# Mutations in a nanobody designed against a Pseudoxanthomonas DUF4440 protein

The starting design was a 118-residue nanobody (VHH) modelled against helices, strands and loops of a DUF4440 domain-containing protein from Pseudoxanthomonas. The target sequence may represent a single domain.

Target sequence: MDSLLAELTALETELHHPGSPCTRERLERLLHPDFHEVGRSGVRYTRQGVIDFLATRTQVPNVVACDHRIDVMGPDLALLHFRSQELGGDGAPFHVALRASVWRRTDAGWQLSYHQGTPAAL

Starting nanobody: QVQLQESGGGLVQAGGSLRLSCAASGYTGSFYWMGWYRQAPGKEREFVAAIEFSGSTEYADSVKGRFTISRDNAKNTVYLQMNSLKPEDTAVYYCAAQGYRGSDSLYWGQGTQVTVSS

Predicted complex (target, then binder):
């Protein structure tokens, strides 16, 4: 397994799918200053809105991610691809999405610069 | 089961005011984004106003200065105060809510009728 793939997968999973409770300081370190994202519904999310929301969230959604792979596009730039799905009360998957995240390496470490989700074709 | 329920619609004379409410049930946690759309007969559903978890707001140009959106995060409830109502504000008003990335589906309410008479 590529060690960068494992590292970026762990960072992505800490932020979301399903995510973990994070301090505001941790979020500011993981999210690039230019970060923004678009969800599978087309709704835009700002860096400050995401930080404020995730820093105060007490529960994480019942979501899993799989099929992670990376395209290394430069020494400080990688594109992480994966699939996510929500799980119902009986464990049945729904709301399947294909996702891409742009990770940049800076003096602060790897930071998420952009994320986009797209509803998966069935 | 996530459900969004609007209330506060009705018939009002032009220049009047109404306050719409939308309460969510069956959702664990807080919505990142909540908002209002409206649909007049024979027209497409159009954006009215939205509010993010942080309190940041956005309004359609046609309602700026007349409508105010707010939310109560503890109750998972969003409000729309509608002042200086005009007949062209007549529509079914729909509540919408959006979770974060892992549960970023857009949920819709059933709608509440607002009718502004001249």
């Amino acid at each position: 397994m590529d060690s960068l793939l494992a590292e970026l997968t762990a960072l992505e999973t800490e932020l979301h799918h399903p995510g973990s409770p994070c301090t505001r300081e941790r979020l500011e370190r993981l999210l690039h200053p230019d970060f923004h994202e678009v969800g599978r519904s087309g709704v835009r999310y700002t860096r400050q809105g995401v930080i404020d929301f995730l820093a105060t969230r007490t529960q994480v959604p019942n979501v899993v991610a799989c099929d992670h792979r990376i395209d290394v596009m430069g020494p400080d730039l990688a594109l992480l691809h994966f699939r996510s799905q929500e799980l119902g009360g009986d464990g049945a998957p729904f709301h399947v999405a294909l996702r891409a995240s742009v990770w940049r390496r800076t003096d602060a470490g790897w930071q998420l610069s952009y994320h986009q989700g797209t509803p998966a074709a069935l | 089961q996530v459900q969004l329920q609007e209330s506060g619609g009705g018939l009002v004379q032009a220049g009047g005011s109404l306050r719409l409410s939308c309460a969510a049930s069956g959702y664990t946690g807080s919505f990142y984004w909540m908002g209002w759309y409206r649909q007049a007969p024979g027209k497409e559903r159009e954006f009215v106003a939205a509010i993010e978890f942080s309190g940041s707001t956005e309004y359609a140009d046609s309602v700026k200065g007349r409508f105010t959106i707010s939310r109560d995060n503890a109750k998972n409830t969003v409000y729309l105060q509608m002042n200086s109502l005009k007949p062209e504000d007549t529509a079914v008003y729909y509540c919408a809510a959006q979770g974060y990335r892992g549960s970023d589906s857009l949920y819709w309410g059933q709608g509440t009728q607002v009718t502004v008479s001249s």

Residues are numbered sequentially along each chain, without an antibody numbering scheme. In CDR1, Tyr32 rested against target Tyr45, Gly49 and Phe53, and Trp33 against target Val43. In CDR2, the binder's own Phe53 met target Asp52 and Phe53. CDR3 ran across the site, with Gln98 hydrogen-bonded to target Ser41 and Tyr45, Tyr100 beside the target helix, Arg101 paired with target Glu12 and Glu37, and Asp104 paired with target Arg99.

All structures, and every gain, loss or neutral effect described here, were computed rather than measured. Each round was compared with the parent sequence, meaning the best design up to that point.

## 1. Tyr100Gly

Tyr100Gly was predicted to bind more weakly and was discarded. The CDR3 tyrosine had touched target His16, Tyr45, Val50, Phe53 and Leu54 and hydrogen-bonded to Glu37. The mutant could not be placed reliably, but removing the side chain presumably left this largely hydrophobic patch uncovered.

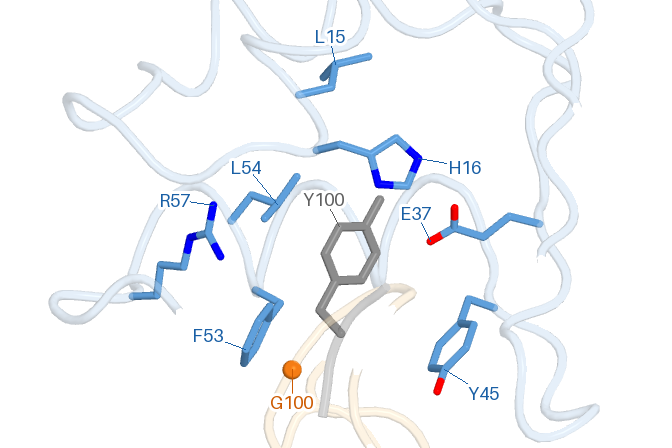
Tyr100Gly with target His16, Glu37, Tyr45, Phe53 and Leu54, showing the old side chain in gray, the new residue in orange and the target in blue. The close-ups each come from a single predicted structure, whose polar contacts are dashed; a bond that most other predictions lack is treated as absent in the text.

## 2. Tyr100Thr

Tyr100Thr also scored below the parent sequence and gave no dependable model of the complex. Threonine retains a hydroxyl, but is probably too short to span the patch or reach target Glu37 as tyrosine did.

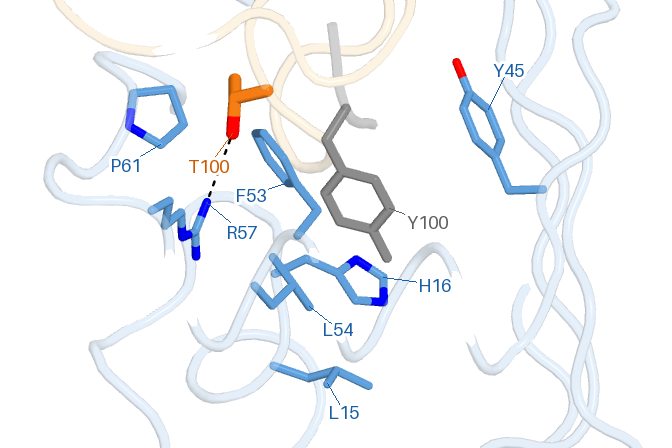
Tyr100Thr with target His16, Tyr45, Phe53 and Leu54.

## 3. Tyr32Asp

Tyr32Asp was predicted to be damaging. The CDR1 ring had lain against target Tyr45, Gly49 and Phe53, a surface likely to suit a small, charged carboxylate poorly. The mutant's position on the target was uncertain, and the tyrosine stayed.

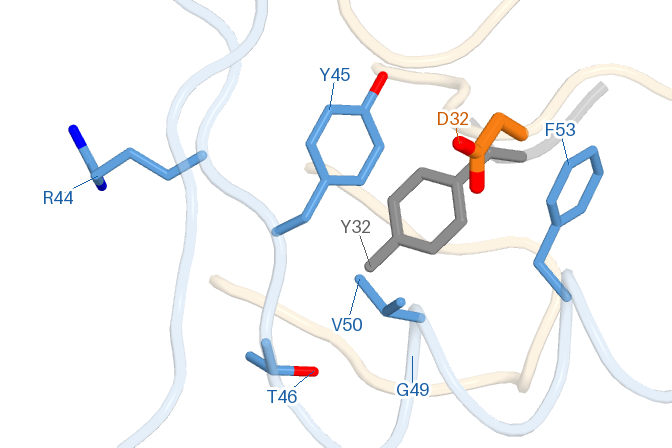
Tyr32Asp with target Tyr45, Thr46, Gly49 and Phe53.

## 4. Gly99Ile

Gly99Ile came out behind in the prediction. This CDR3 glycine had hydrogen-bonded through its backbone to target Tyr45. A branched side chain may have disfavored the loop's conformation, although no trustworthy model emerged to show this.

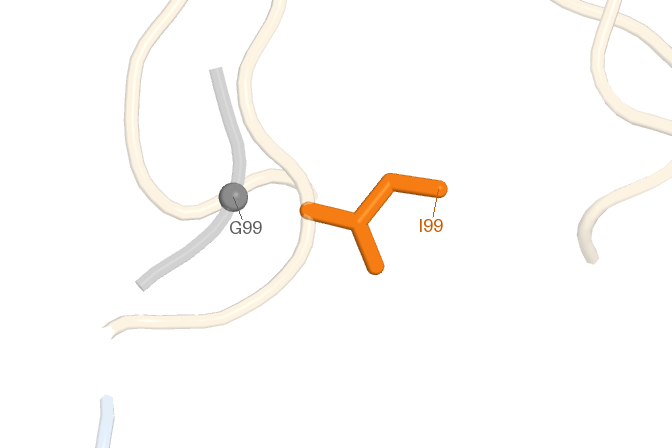
Gly99Ile, with no target residue near enough to be drawn.

## 5. Tyr32Phe

Tyr32Phe was predicted to be tolerated, with essentially no change, and was not adopted. Phenylalanine preserved the contacts with target Tyr45, Gly49 and Phe53 and added Val50. Together with the aspartate result, this suggested that the ring mattered more than its hydroxyl.

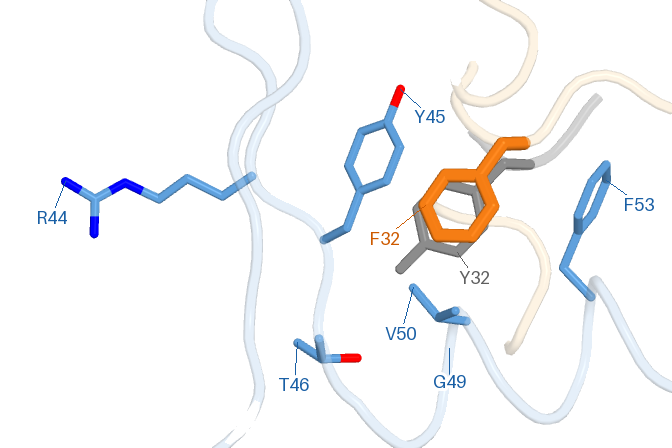
Tyr32Phe with target Tyr45, Gly49, Val50 and Phe53.

## 6. Tyr107Arg

Tyr107Arg was predicted to bind more tightly and became the parent sequence. The CDR3 tyrosine had made no persistent contact, whereas arginine formed a salt bridge with target Glu86. This charge pairing plausibly outweighed the loss of a contact between binder Thr28 and target Gln59.

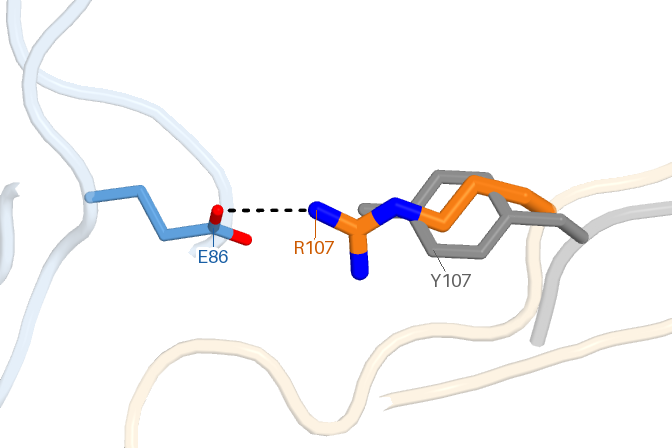
Tyr107Arg with target Glu86.

## 7. Arg101Asn/Ser105Thr

Arg101Asn/Ser105Thr scored above the parent sequence, and both CDR3 mutations were carried forward. Arg101 had formed salt bridges with target Glu12 and Glu37 and touched His16 and His115. Asn101 instead hydrogen-bonded to target Glu37 and Arg99, and met Tyr45 through packing and a backbone hydrogen bond. A neutral amide can donate and accept hydrogen bonds, which may suit this mix of charges, particularly as Arg101 had sat near the like charge of target Arg99 in the starting model.

Ser105 had hydrogen-bonded to target Arg40 and touched His95, whereas Thr105 hydrogen-bonded to His95. Binder Asp104 gained a salt bridge with target Arg40, while binder Gly99 lost its bond to target Tyr45. Neither mutation was tested alone, so the gain belonged to the pair.

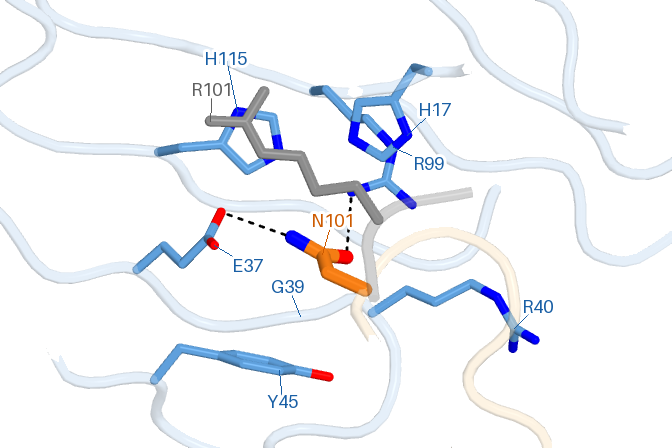
Arg101Asn with target His17, Glu37, Tyr45, Arg99 and His115.

## 8. Tyr32Pro/Phe53Gln

Tyr32Pro/Phe53Gln was predicted to bind far worse, and no reliable arrangement of the complex was found. Both original rings had touched target Phe53, with the CDR1 tyrosine also covering target Tyr45 and Gly49 and the CDR2 phenylalanine target Asp52. Their removal probably stripped much of the packing from the helix, and proline may have distorted CDR1, but the effects could not be separated.

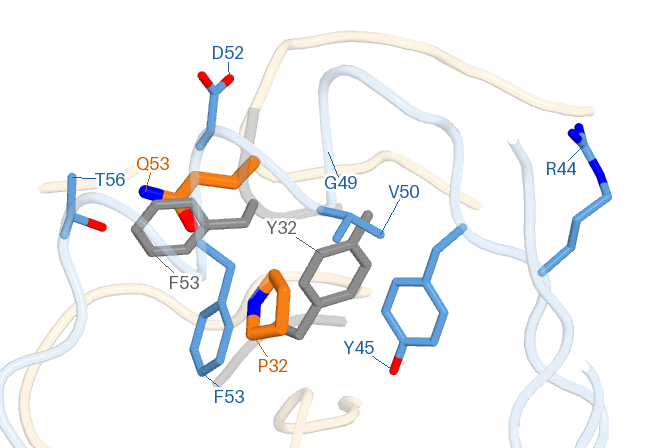
Tyr32Pro/Phe53Gln with target Tyr45, Gly49, Asp52 and Phe53.

## 9. Tyr100Val

Tyr100Val scored far below the parent sequence. Valine lost the tyrosine's hydrophobic contacts and its bond to target Glu37, and only grazed target Pro61. The nanobody moved, pairing its Glu58 with target Arg44 but losing the bonds from its Asn101 to target Glu37 and Tyr45. A small hydrophobic group apparently could not substitute for the ring.

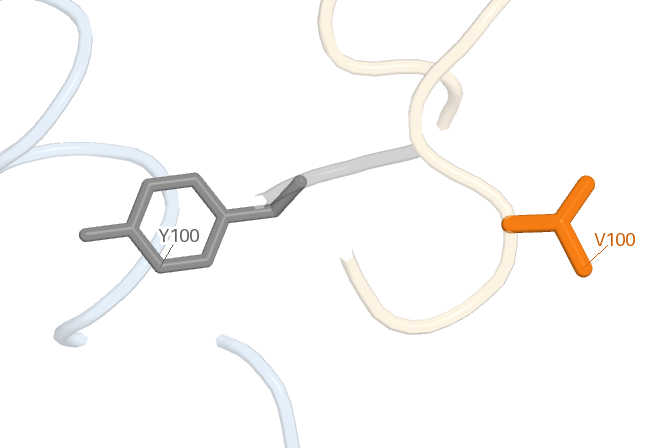
Tyr100Val, with the previous binder superimposed on the new pose and no target residue near enough to be drawn.

## 10. Gln98Asp

Gln98Asp was predicted to be highly advantageous and became the parent sequence. Aspartate kept this CDR3 position's hydrogen bonds to target Ser41 and Tyr45 and its contact with Val43, and added packing against Tyr45. Binder Tyr32 gained a hydrogen bond to the target Thr46 backbone and a contact with Val50, and binder Phe53 reached target Thr56. Binder Tyr100 lost touch with target His16, and binder Asn101 with target Tyr45.

A carboxylate is a strong acceptor for hydroxyl groups, and the shorter side chain may have let CDR1 and CDR2 settle closer. The contacts only partly explained so large a gain.

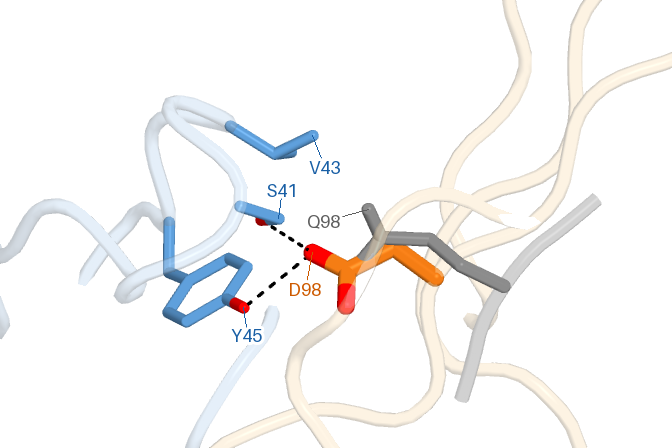
Gln98Asp with target Ser41, Val43 and Tyr45.

## 11. Tyr100Asn

Tyr100Asn was predicted to bind much more weakly. Asparagine touched only target Phe53, giving up Tyr45, Val50, Leu54 and the bond to Glu37. Like the glycine, threonine and valine results, this pointed to a need for tyrosine's length and broad aromatic surface.

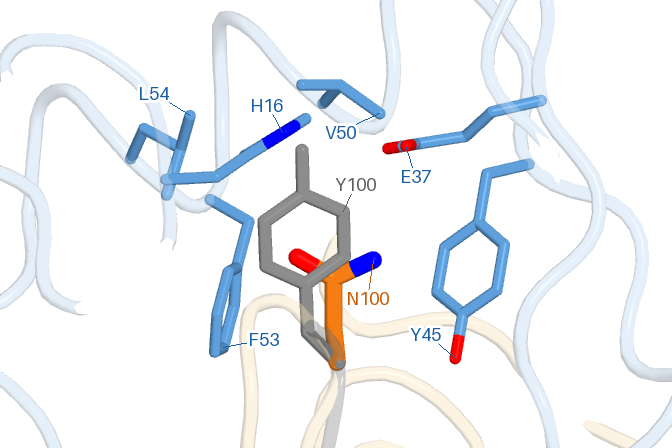
Tyr100Asn with target Glu37, Tyr45, Val50, Phe53 and Leu54.

## 12. Phe31Arg/Gly102Tyr

Phe31Arg/Gly102Tyr came out behind in the prediction, and neither mutation was kept. In CDR1, Phe31 had brushed target Phe53, and arginine found no lasting partner. In CDR3, Gly102 had made only marginal contacts, whereas tyrosine hydrogen-bonded to target His16 and His115 and lay against Val63, Phe82, Ser84 and Arg99. However, binder Asp98 lost its bond to target Tyr45, and binder Tyr32 and Phe53 lost contact with target Val50 and Thr56, respectively. These losses may have offset the new packing, though this round could not assign them to either mutation.

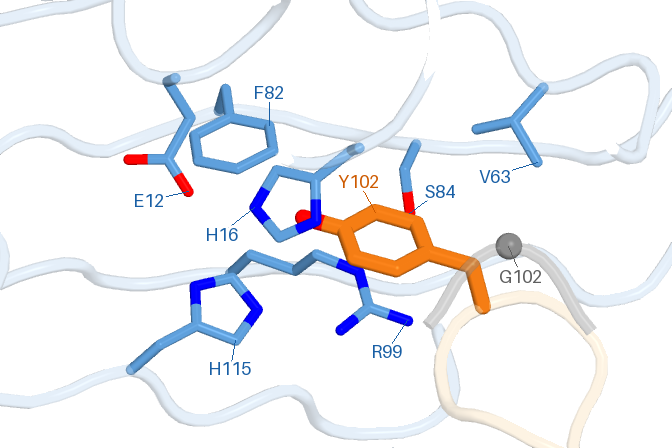
Gly102Tyr with target His16, Val63, Phe82, Ser84, Arg99 and His115.

## 13. Gly102Arg

Gly102Arg was predicted to be severely damaging. Arginine rested against target Pro61 but formed no salt bridge with nearby Glu86. The neighboring binder Asn101 lost its bond to target His16 and its contact with His17, and binder Glu52 lost its bond to target Thr46. The bulky, charged side chain may have unsettled a loop conformation that glycine allowed.

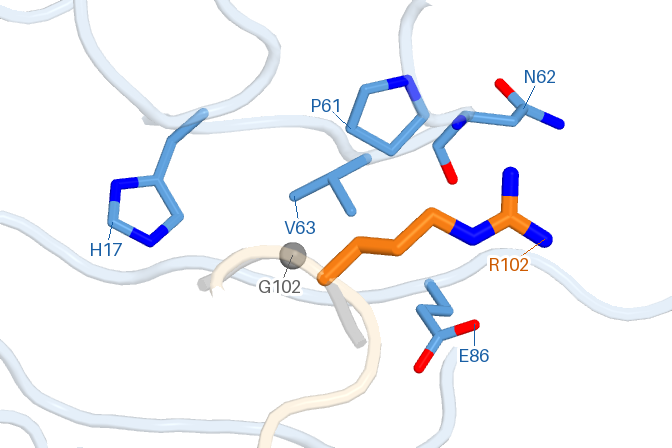
Gly102Arg with target His17, Pro61, Val63 and Glu86.

## 14. Tyr32Arg

Tyr32Arg scored below the parent sequence. Arginine still touched target Tyr45 and Phe53 and formed a salt bridge with Glu37, but gave up Gly49, Val50 and the bond to the Thr46 backbone. The nanobody shifted, and its Tyr100 lost the hydrogen bond to target Glu37. The new charge pair thus seemed to come at the expense of both tyrosines' interactions.

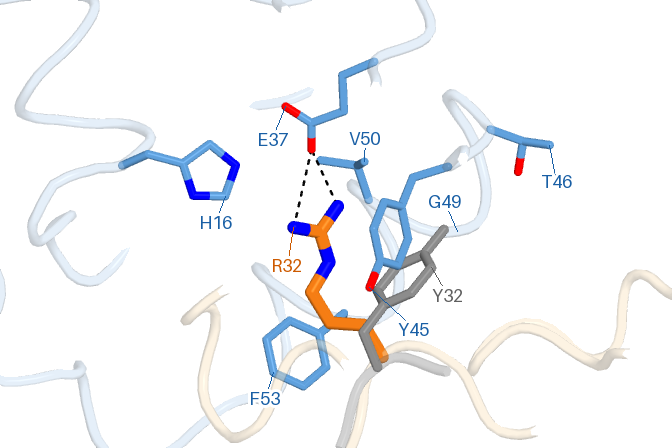
Tyr32Arg with target Glu37, Tyr45, Gly49, Val50 and Phe53.

## 15. Phe31Arg

Phe31Arg alone was predicted to bind worse. Both side chains only skimmed target Phe53, so direct contacts offered little explanation, although binder Phe53 lost touch with target Thr56 and binder Asn101 lost its bond to target His16. This mutation might therefore have accounted for the decline in round 12, leaving the effect of Gly102Tyr unresolved.

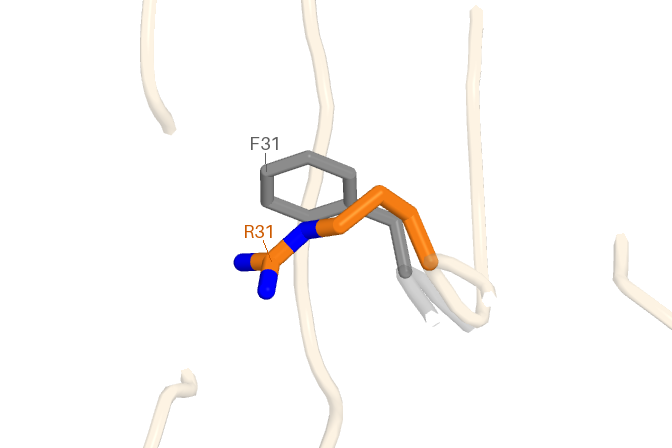
Phe31Arg, with no target residue near enough to be drawn.

## 16. Leu106Tyr

Leu106Tyr came out far behind in the prediction. The CDR3 leucine had lightly touched target Ser41 and Val43, and tyrosine only grazed Val43. Binder Asp98 lost its packing against target Tyr45, but these small changes did not account for so large a decline.

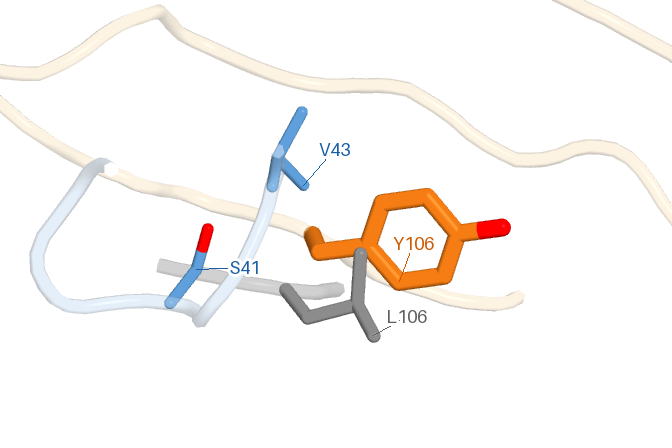
Leu106Tyr with target Ser41 and Val43.

## 17. Phe53Tyr/Ser103Arg

Phe53Tyr/Ser103Arg was predicted to bind about as well as the parent sequence and was not adopted. In CDR2, tyrosine kept the contacts with target Asp52 and Phe53 and replaced packing against Thr56 with a hydrogen bond. In CDR3, Ser103 had brushed target Glu86, whereas arginine lay against Pro61 and Glu86 without forming a salt bridge. Both mutations may have been neutral, or their effects may have cancelled.

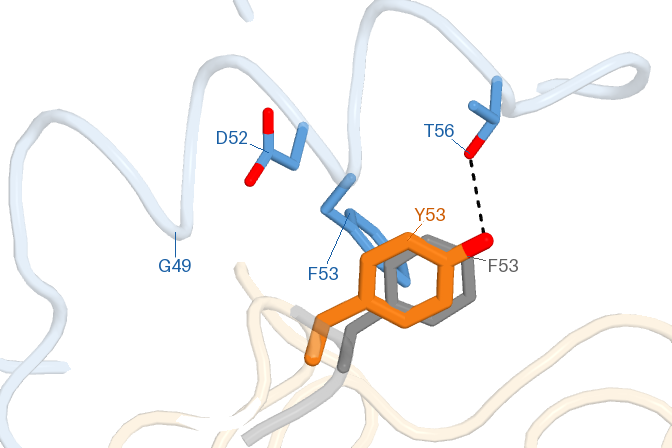
Phe53Tyr with target Gly49, Asp52, Phe53 and Thr56.

## The final design and the target's preferences

The best design was Gln98Asp/Arg101Asn/Ser105Thr/Tyr107Arg, from round 10. It was predicted to bind far more tightly than the starting design, with a confidently modelled interface.

Final nanobody: QVQLQESGGGLVQAGGSLRLSCAASGYTGSFYWMGWYRQAPGKEREFVAAIEFSGSTEYADSVKGRFTISRDNAKNTVYLQMNSLKPEDTAVYYCAADGYNGSDTLRWGQGTQVTVSS

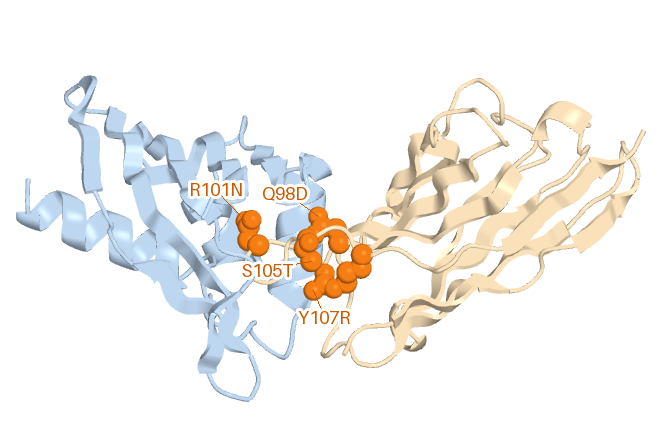
The final complex, with the target in pale blue, the binder in pale orange and the side chains that differ from the start as orange spheres.

The predictions favored aromatic cover for target Tyr45 and the helix bearing Val50, Phe53 and Leu54. This came from binder Tyr100, which also hydrogen-bonded to target Glu37, from tyrosine or phenylalanine at binder position 32, and from a ring at binder position 53.

Beside that patch, they favored short polar side chains. Binder Asp98 hydrogen-bonded to target Ser41 and Tyr45, and the unmutated binder Asp104 engaged target Arg40, Ser41 and Arg99. Binder Asn101, facing target His16, Glu37 and Arg99, was favored jointly with Thr105 beside target His95. Arginine was favored at binder position 107, although its salt bridge with target Glu86 was not among the final model's contacts.

The predictions argued against smaller residues at binder position 100, charged residues at 32, isoleucine at 99, arginine at 31 or 102, and tyrosine at 106. New contacts were not favored when established ones around the aromatic patch were lost along the way.